Designing a minibinder against a ChrR-like cupin

The target is a ChrR-like cupin domain-containing protein from Sphingomonadales.

Target sequence: MSAEDTPELAYDISQCVHRADLVPEALALWDGTALPGLVLRRLADGSLRSALATPAQGWQATSARADGALTQLFVLEGQVRIGKSLLGPCGFAVLPGDRPLDVEVLADSEWIVIVDAPVEGTSPEPVLHADCRAIDPFVPVIEGRRLDGFERRVLWLDPRSGADTRLLKVPPRFGGVGGGNWHPVEEEIFCIEGDIQPDDTRPMKAGSFLWNPARSIHGFNERTEGGCMLLEWHDGPWDLHLA

Starting binder: MTKEEKIKILKEAKSKELEDFVKFIKENIDKFDEISKVDPSMAELLQNILSGDLSAAFKYKKKIKEKLKELEK

Backbone model:
């Protein structure tokens, strides 16, 4: 008898949704709070994973979660004060639920919010970037190839799990003919600006969200004409495998 | 480097938290280049660490642990 069978790779299980098609609902982001938003993804148990939050100016909370989860927050629009830091567009925060900070919305805002399930070990320190574009980018090297024109920034990596959040700029006229790829972990992608076709069936534009389940095969003929800026996040250590 | 020297530096690297691990790698880059050049995946990760990629650092630390176990067999 062989060892436990490795789950097979799966085609066509990625899911793409667009902001304009979603229905507003109240988000339970932090304990005792509700804020308007659009759910991008829930976990199988119904708990929130990813959303677009749309708090109005004057909204306030603390970032507490008794369940031990932490939240990540990326500012698409508006202005928010978190603790003593002021975040505008492309601002980013990691907010462990057991290390809460005060949050005050200073202008009508839109955020990508991510809820990370509890992980064993000491919670990380909060992370605050006023504007992630100030982080020096690097050019990724994948399978010995430099992806010239790309700009990647790792905004955060959870040292307990290896999960990371990245800001990626893809140059105009990238791609064309290419094979698929897969990752051993979940991948979620939001198109902040521009456009990208991750494969022939899932065009994305500003406001589009893609979920690539772990071991899903995707990225056939990935291309963009105008270039794009993407936020990408994972639930564990990302790796790229060609199909 | 000798086998014993490789074991020593890998043990020291393994003991560090991720940010200190990155600093240690950079401070000893010639030694980690030597350890990594025989494995294309390790060499790529090391290049990405030097470019500021913390996700590459996390994966490289795992590779370091595996290499250490192999050398101590």
């Amino acid at each position: 008898m062989s060892a436990e069978d490795t789950p097979e790779l799966a085609y066509d299980i990625s899911q793409c949704v667009h902001r304009a098609d979603l229905v507003p609902e109240a988000l339970a982001l932090w304990d005792g709070t509700a804020l308007p938003g659009l759910v991008l993804r829930r976990l199988a148990d119904g708990s929130l994973r990813s959303a677009l939050a749309t708090p109005a100016q004057g909204w306030q909370a603390t970032s507490a979660r008794a369940d031990g989860a932490l939240t990540q927050l990326f500012v698409l629009e508006g202005q928010v004060r978190i603790g003593k830091s002021l975040l505008g567009p492309c601002g980013f925060a990691v907010l462990p639920g057991d290390r809460p900070l005060d949050v005050e919305v200073l202008a009508d805002s839109e955020w990508i919010v991510i809820v990370d399930a509890p992980v064993e070990g000491t919670s990380p320190e909060p992370v605050l970037h006023a504007d992630c574009r100030a982080i020096d980018p690097f050019v990724p090297v994948i399978e010995g190839r430099r992806l010239d024109g790309f700009e990647r920034r790792v905004l955060w990596l959870d040292p307990r799990s290896g999960a990371d959040t990245r800001l990626l700029k893809v140059p105009p006229r990238f791609g064309g003919v290419g094979g698929g790829n897969w990752h051993p972990v979940e991948e979620e992608i939001f198109c902040i600006e521009g456009d990208i076709q991750p494969d022939d069936t899932r065009p994305m534009k500003a406001g589009s969200f893609l979920w690539n389940p772990a071991r899903s095969i995707h990225g056939f003929n990935e291309r963009t004409e105008g270039g794009c800026m993407l936020l990408e996040w994972h639930d564990g250590p990302w790796d790229l495998h060609l199909a | 480097m000798t086998k014993e020297e490789k074991i020593k530096i890998l043990k020291e690297a393994k003991s560090k938290e991720l940010e200190d691990f990155v600093k240690f790698i950079k401070e000893n880059i010639d030694k980690f280049d030597e350890i990594s050049k025989v494995d294309p995946s390790m060499a790529e990760l090391l290049q990405n660490i030097l470019s500021g990629d913390l996700s590459a650092a996390f994966k490289y630390k795992k590779k370091i642990k595996e290499k250490l176990k192999e050398l101590e067999k």

Every structure and outcome here is a computed prediction, with no experiment behind it.

The first mutant, Q47→N in binder helix 3, is predicted to fall far short of the starting design. Q47 rests against target V141, and with asparagine the binder has no reliable placement. The shorter amide may lack the reach.

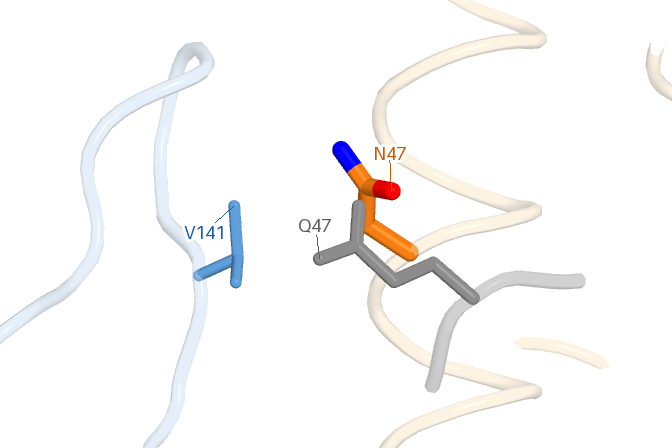
Q47→N beside target V141, with the old side chain gray, the new one orange and the target blue. These views use one predicted model apiece and draw its polar contacts as dashes; the discussion ignores those that don't recur across predictions.

In silico, the S51→D mutant's affinity declines relative to the start, which is still the working design. S51, in helix 3, only grazes target F138, and aspartate leaves the binding mode uncertain. A charge may be unwelcome beside that aromatic ring.

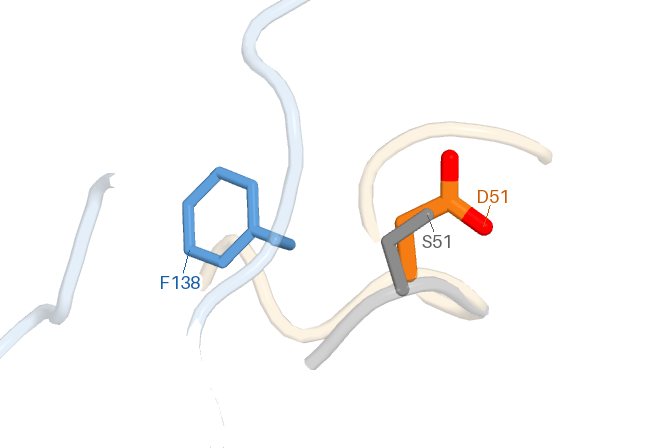
S51→D beside target F138.

D53→E, in the loop between binder helices 3 and 4, is classed as reducing predicted affinity. D53 lies against target F138, while glutamate gives no dependable complex. The charge is unchanged, so the extra length is the likely problem.

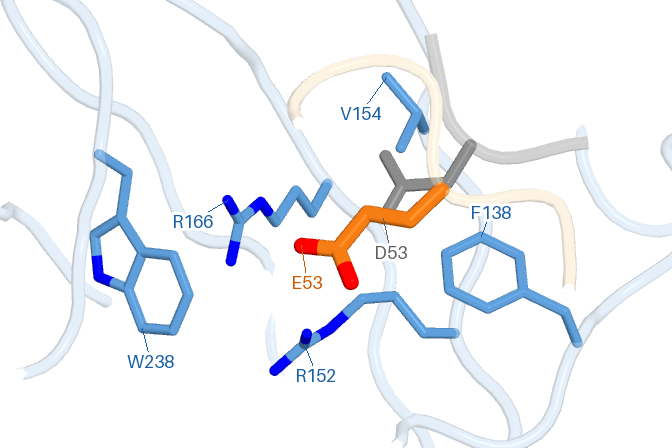
D53→E with target F138, R152, V154, R166 and W238.

The predicted affinity of E44→Q comes out far behind the working design. From helix 3, E44 touches target I142 and hydrogen-bonds to the loop backbone at E143 and G144. The glutamine mutant finds no convincing fit, suggesting that this loop prefers a carboxylate, a stronger acceptor for backbone NH groups.

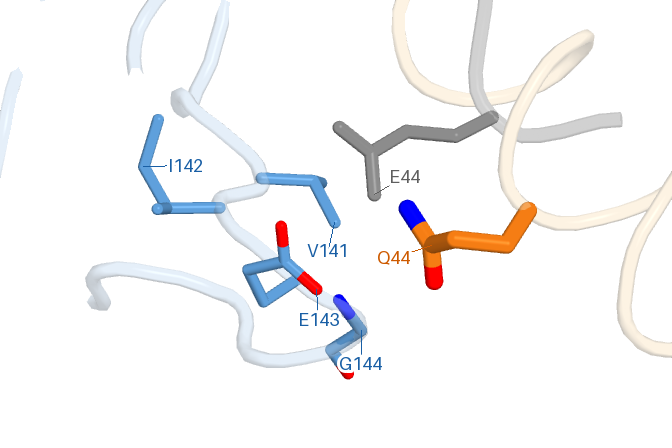
E44→Q with target V141, I142, E143 and G144.

Checked in silico, F58→L in helix 4 looks like a big downgrade. F58 nestles among target L157, P159, S161, G162 and P237, and leucine leaves the docking unresolved. Hydrophobicity alone seems insufficient without a broad ring.

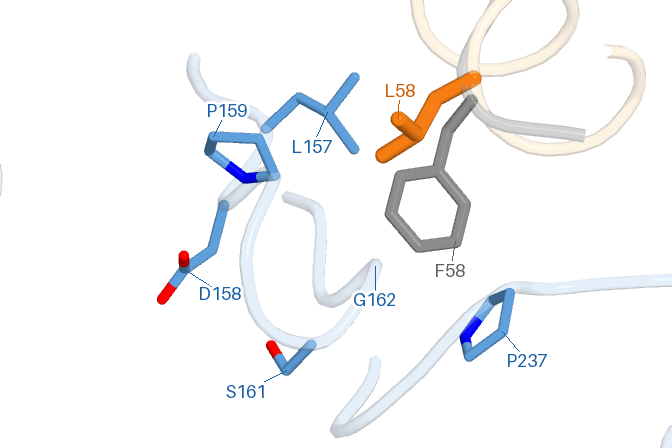
F58→L among target L157, P159, S161, G162 and P237.

After F58→D, predicted binding deteriorates sharply. The ring is gone from the same largely nonpolar patch, and no trustworthy pose emerges. Burying a small, charged side chain there is probably costly.

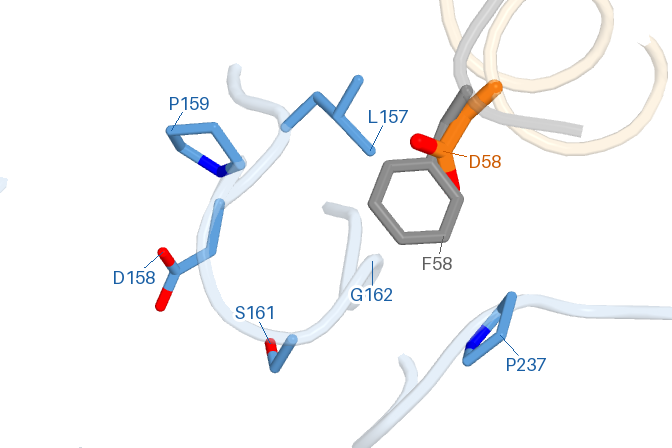
F58→D among target L157, P159, S161, G162 and P237.

With D53→Y, the modelled binder badly underperforms the working design. Tyrosine might seem a natural partner for target F138, which the aspartate touches, yet the binder cannot be placed with confidence. Its loop may not accommodate the bulk.

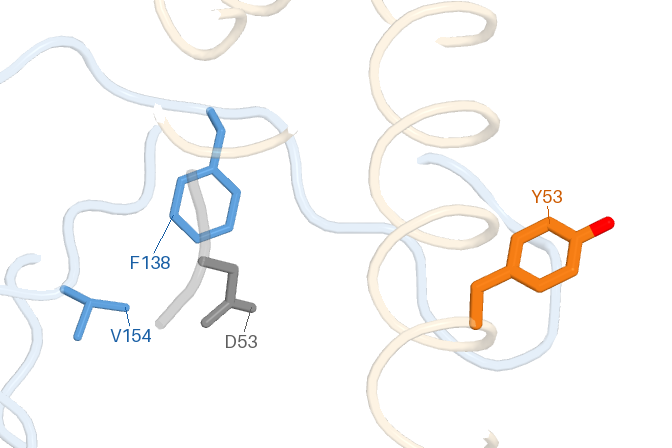
D53→Y laid onto the earlier design's pose, near target F138 and V154.

For the mutant combining P40→K, F58→W and K65→E, computed affinity improves. W58 keeps phenylalanine's neighbours and adds a hydrogen bond to the backbone of target P159, which an indole NH can donate. Binder positions 40 (helix 3) and 65 (helix 4) make no lasting target contact before or after. Tryptophan is thus a plausible contributor, but it is not tested alone. All three swaps enter the working design.

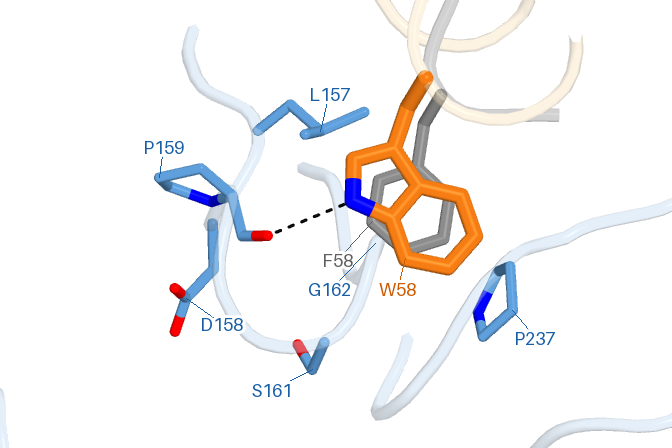
F58→W among target L157, P159, S161, G162 and P237.

Together, E44→Q, S55→M and W58→F are classed as strongly reducing predicted affinity, with no clear bound arrangement. Beforehand, E44 hydrogen-bonds to the target backbone at E143, W58 does so at P159, and S55 in helix 4 bonds to target D164. Methionine cannot replace that hydroxyl, though its share of the loss is unknown, especially as E44→Q is harmful alone in the starting design.

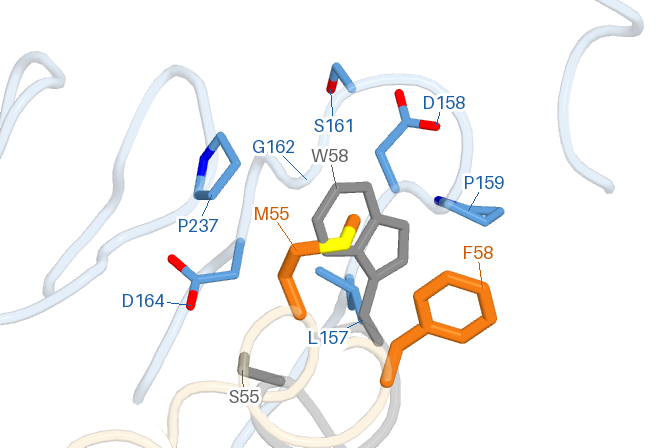
W58→F and S55→M with target L157, P159, D164 and P237.

Set against the working design, the computed affinity of E44→D with S51→D and D53→L comes out far behind. The original residues bond to target E143's backbone, brush F138 and lean on F138, respectively, whereas the mutant has no settled position. S51→D has already hurt by itself, but the blame cannot be divided here.

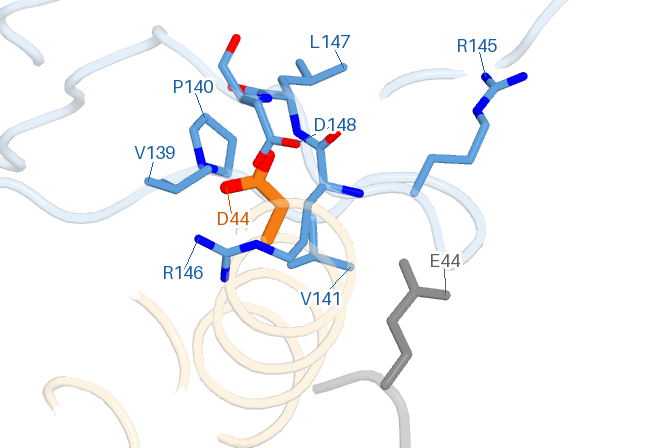
E44→D laid onto the earlier design's pose, with target V139, P140, V141 and R146.

Checked in silico, L54→K in helix 4 looks like an upgrade and is carried forward. Lysine retains leucine's contact with V154 on a target strand, and binder E44 gains contact with target V141. Lysine's hydrocarbon stem can presumably do the packing while its charged tip stays in water, though the contacts only partly explain the gain.

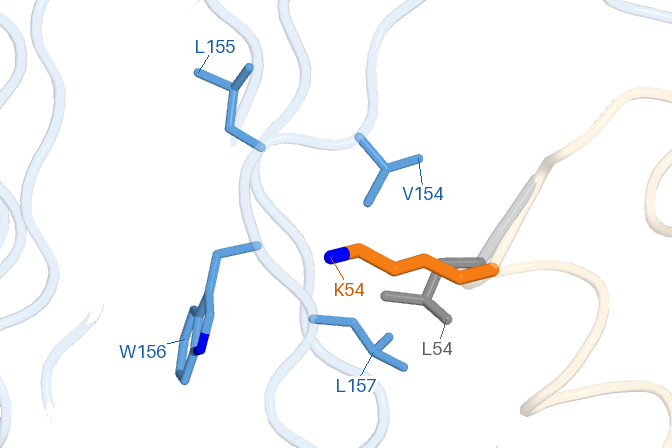
L54→K with target V154, L155, W156 and L157.

After E44→D alone, predicted binding remains comparable. Aspartate preserves the backbone hydrogen bonds to target E143 and G144, but trades contact with V141 and I142 for contact with E143, close to its like charge. Binder S51 also settles against target F138. The carboxylate seems to matter more than chain length. The working design keeps E44.

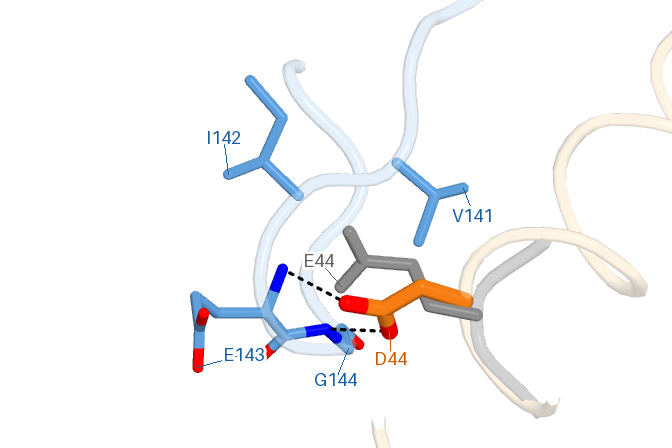
E44→D with target V141, I142, E143 and G144.

With K69→E, the binder is predicted to perform like the working design. Neither residue at this helix 4 position steadily engages the target, which probably explains why reversing the charge matters little. The swap is not kept.

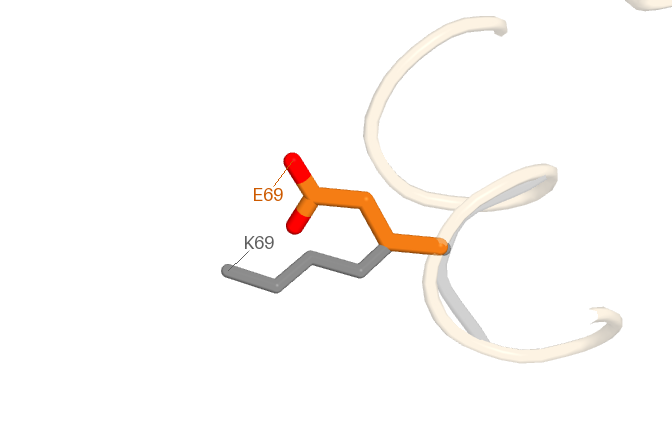
K69→E, with no target residue close enough to draw.

In silico, the D53→L mutant's affinity drops steeply. Aspartate's contact with target F138 gives way to an undetermined binding mode. Since glutamate and tyrosine also lose, the binder loop may need aspartate's particular combination of shortness and charge.

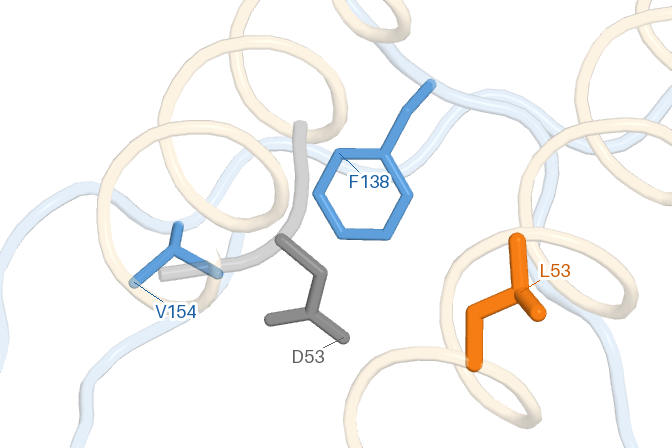
D53→L laid onto the earlier design's pose, near target F138 and V154.

K59→L in helix 4 is classed as enhancing predicted affinity and joins the working design. Lysine's hydrogen bond to the backbone of target W238 is replaced by leucine resting against D239. Elsewhere, binder K63 forms a salt bridge with D239, S51 bonds to the backbone of target V139, and K54 reaches target L157. A small resettling across the interface may more than repay the lost bond.

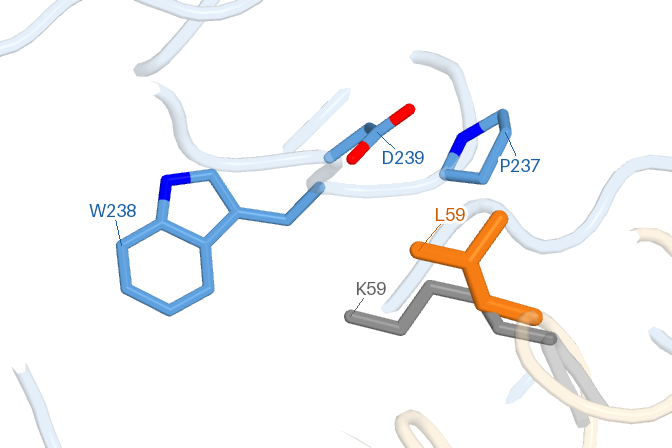
K59→L with target P237, W238 and D239.

The predicted affinity of N48→Y in helix 3 comes out far behind. Tyrosine still touches target V141 and reaches W238, but forfeits asparagine's hydrogen bond to the V141 backbone. Binder E44 also loses its contacts with target V141 and I142 and its bond to E143. A new salt bridge from binder D53 to target R166 and contact between binder L59 and target P237 do not compensate. The ring probably pries helix 3 from the target loop.

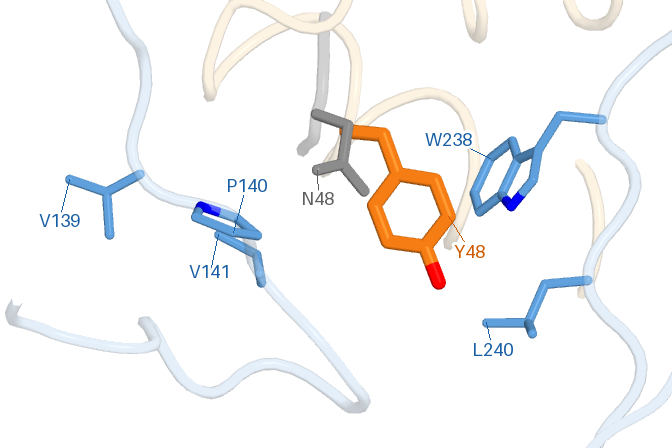
N48→Y with target V139, P140, V141, W238 and L240.

Checked in silico, the combination of L18→I, Q47→N and D53→S looks like a major downgrade. Position 18, in binder helix 2, loses its faint touch on target L157, while N47 and S53 still meet target V141 and F138. Binder E44 loses its bond to target G144's backbone. These modest changes do not fully explain so large a drop, although Q47→N alone is also very damaging in the starting design.

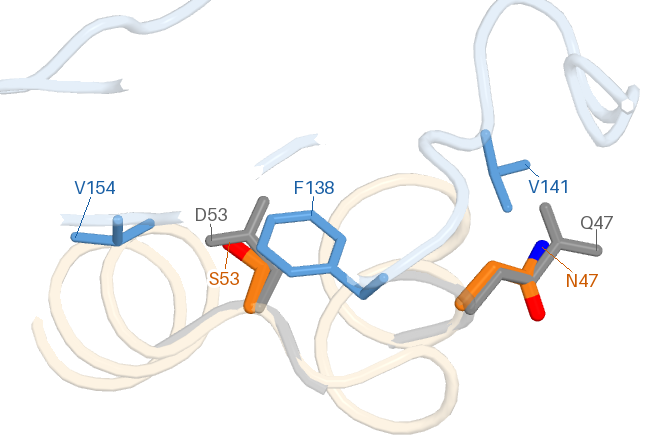
D53→S and Q47→N with target F138, V141 and V154.

After E44→D, N48→F and L59→K, modelled binding deteriorates greatly. D44 has no stable target contact, and F48 touches target V141 without the backbone bond. K59 regains its bond to target W238 and W58 adds contact with target P159, but binder Q47, S51 and K54 let go of target V141, V139 and L157, respectively. Given the earlier single swaps, the ring at 48 and the reversal at 59 are likelier causes than D44.

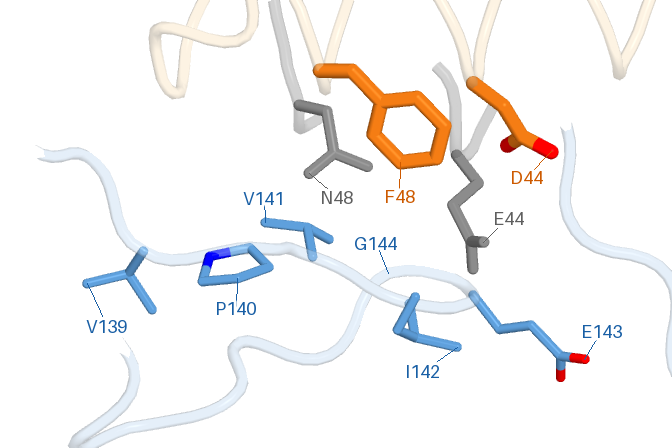
E44→D and N48→F with the target loop from V139 to G144.

The best design overall carries P40→K, L54→K, F58→W, K59→L and K65→E. It is predicted to bind far better than the start, with a confidently modelled interface.

Final binder: MTKEEKIKILKEAKSKELEDFVKFIKENIDKFDEISKVDKSMAELLQNILSGDKSAAWLYKKKIEEKLKELEK

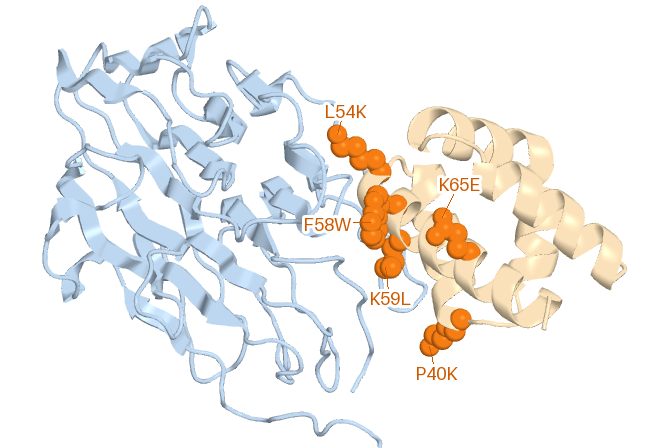
The final complex, with the target pale blue, the binder pale orange and side chains that differ from the start as orange spheres.

Along the target loop from F138 to G144, the predictions favor polar binder side chains, several of which bond to its backbone. That means a carboxylate at 44 (glutamate or aspartate), asparagine at 48 and serine at 51, with glutamine at 47 against target V141 and aspartate at 53 against F138.

On helix 4, they favor a large aromatic at 58, with tryptophan in the best design filling the patch around target L157 and P237 and bonding to P159. Lysine suits 54, over target V154 and L157, and S55 offers a hydroxyl to target D164. Leucine suits 59, beside target D239, which pairs with binder K63. Binder positions 40, 65 and 69 make no steady contact.

The predictions argue against glutamine at 44, shortening 47, aromatics at 48, aspartate at 51, longer or hydrophobic residues at 53, and losing the ring at 58.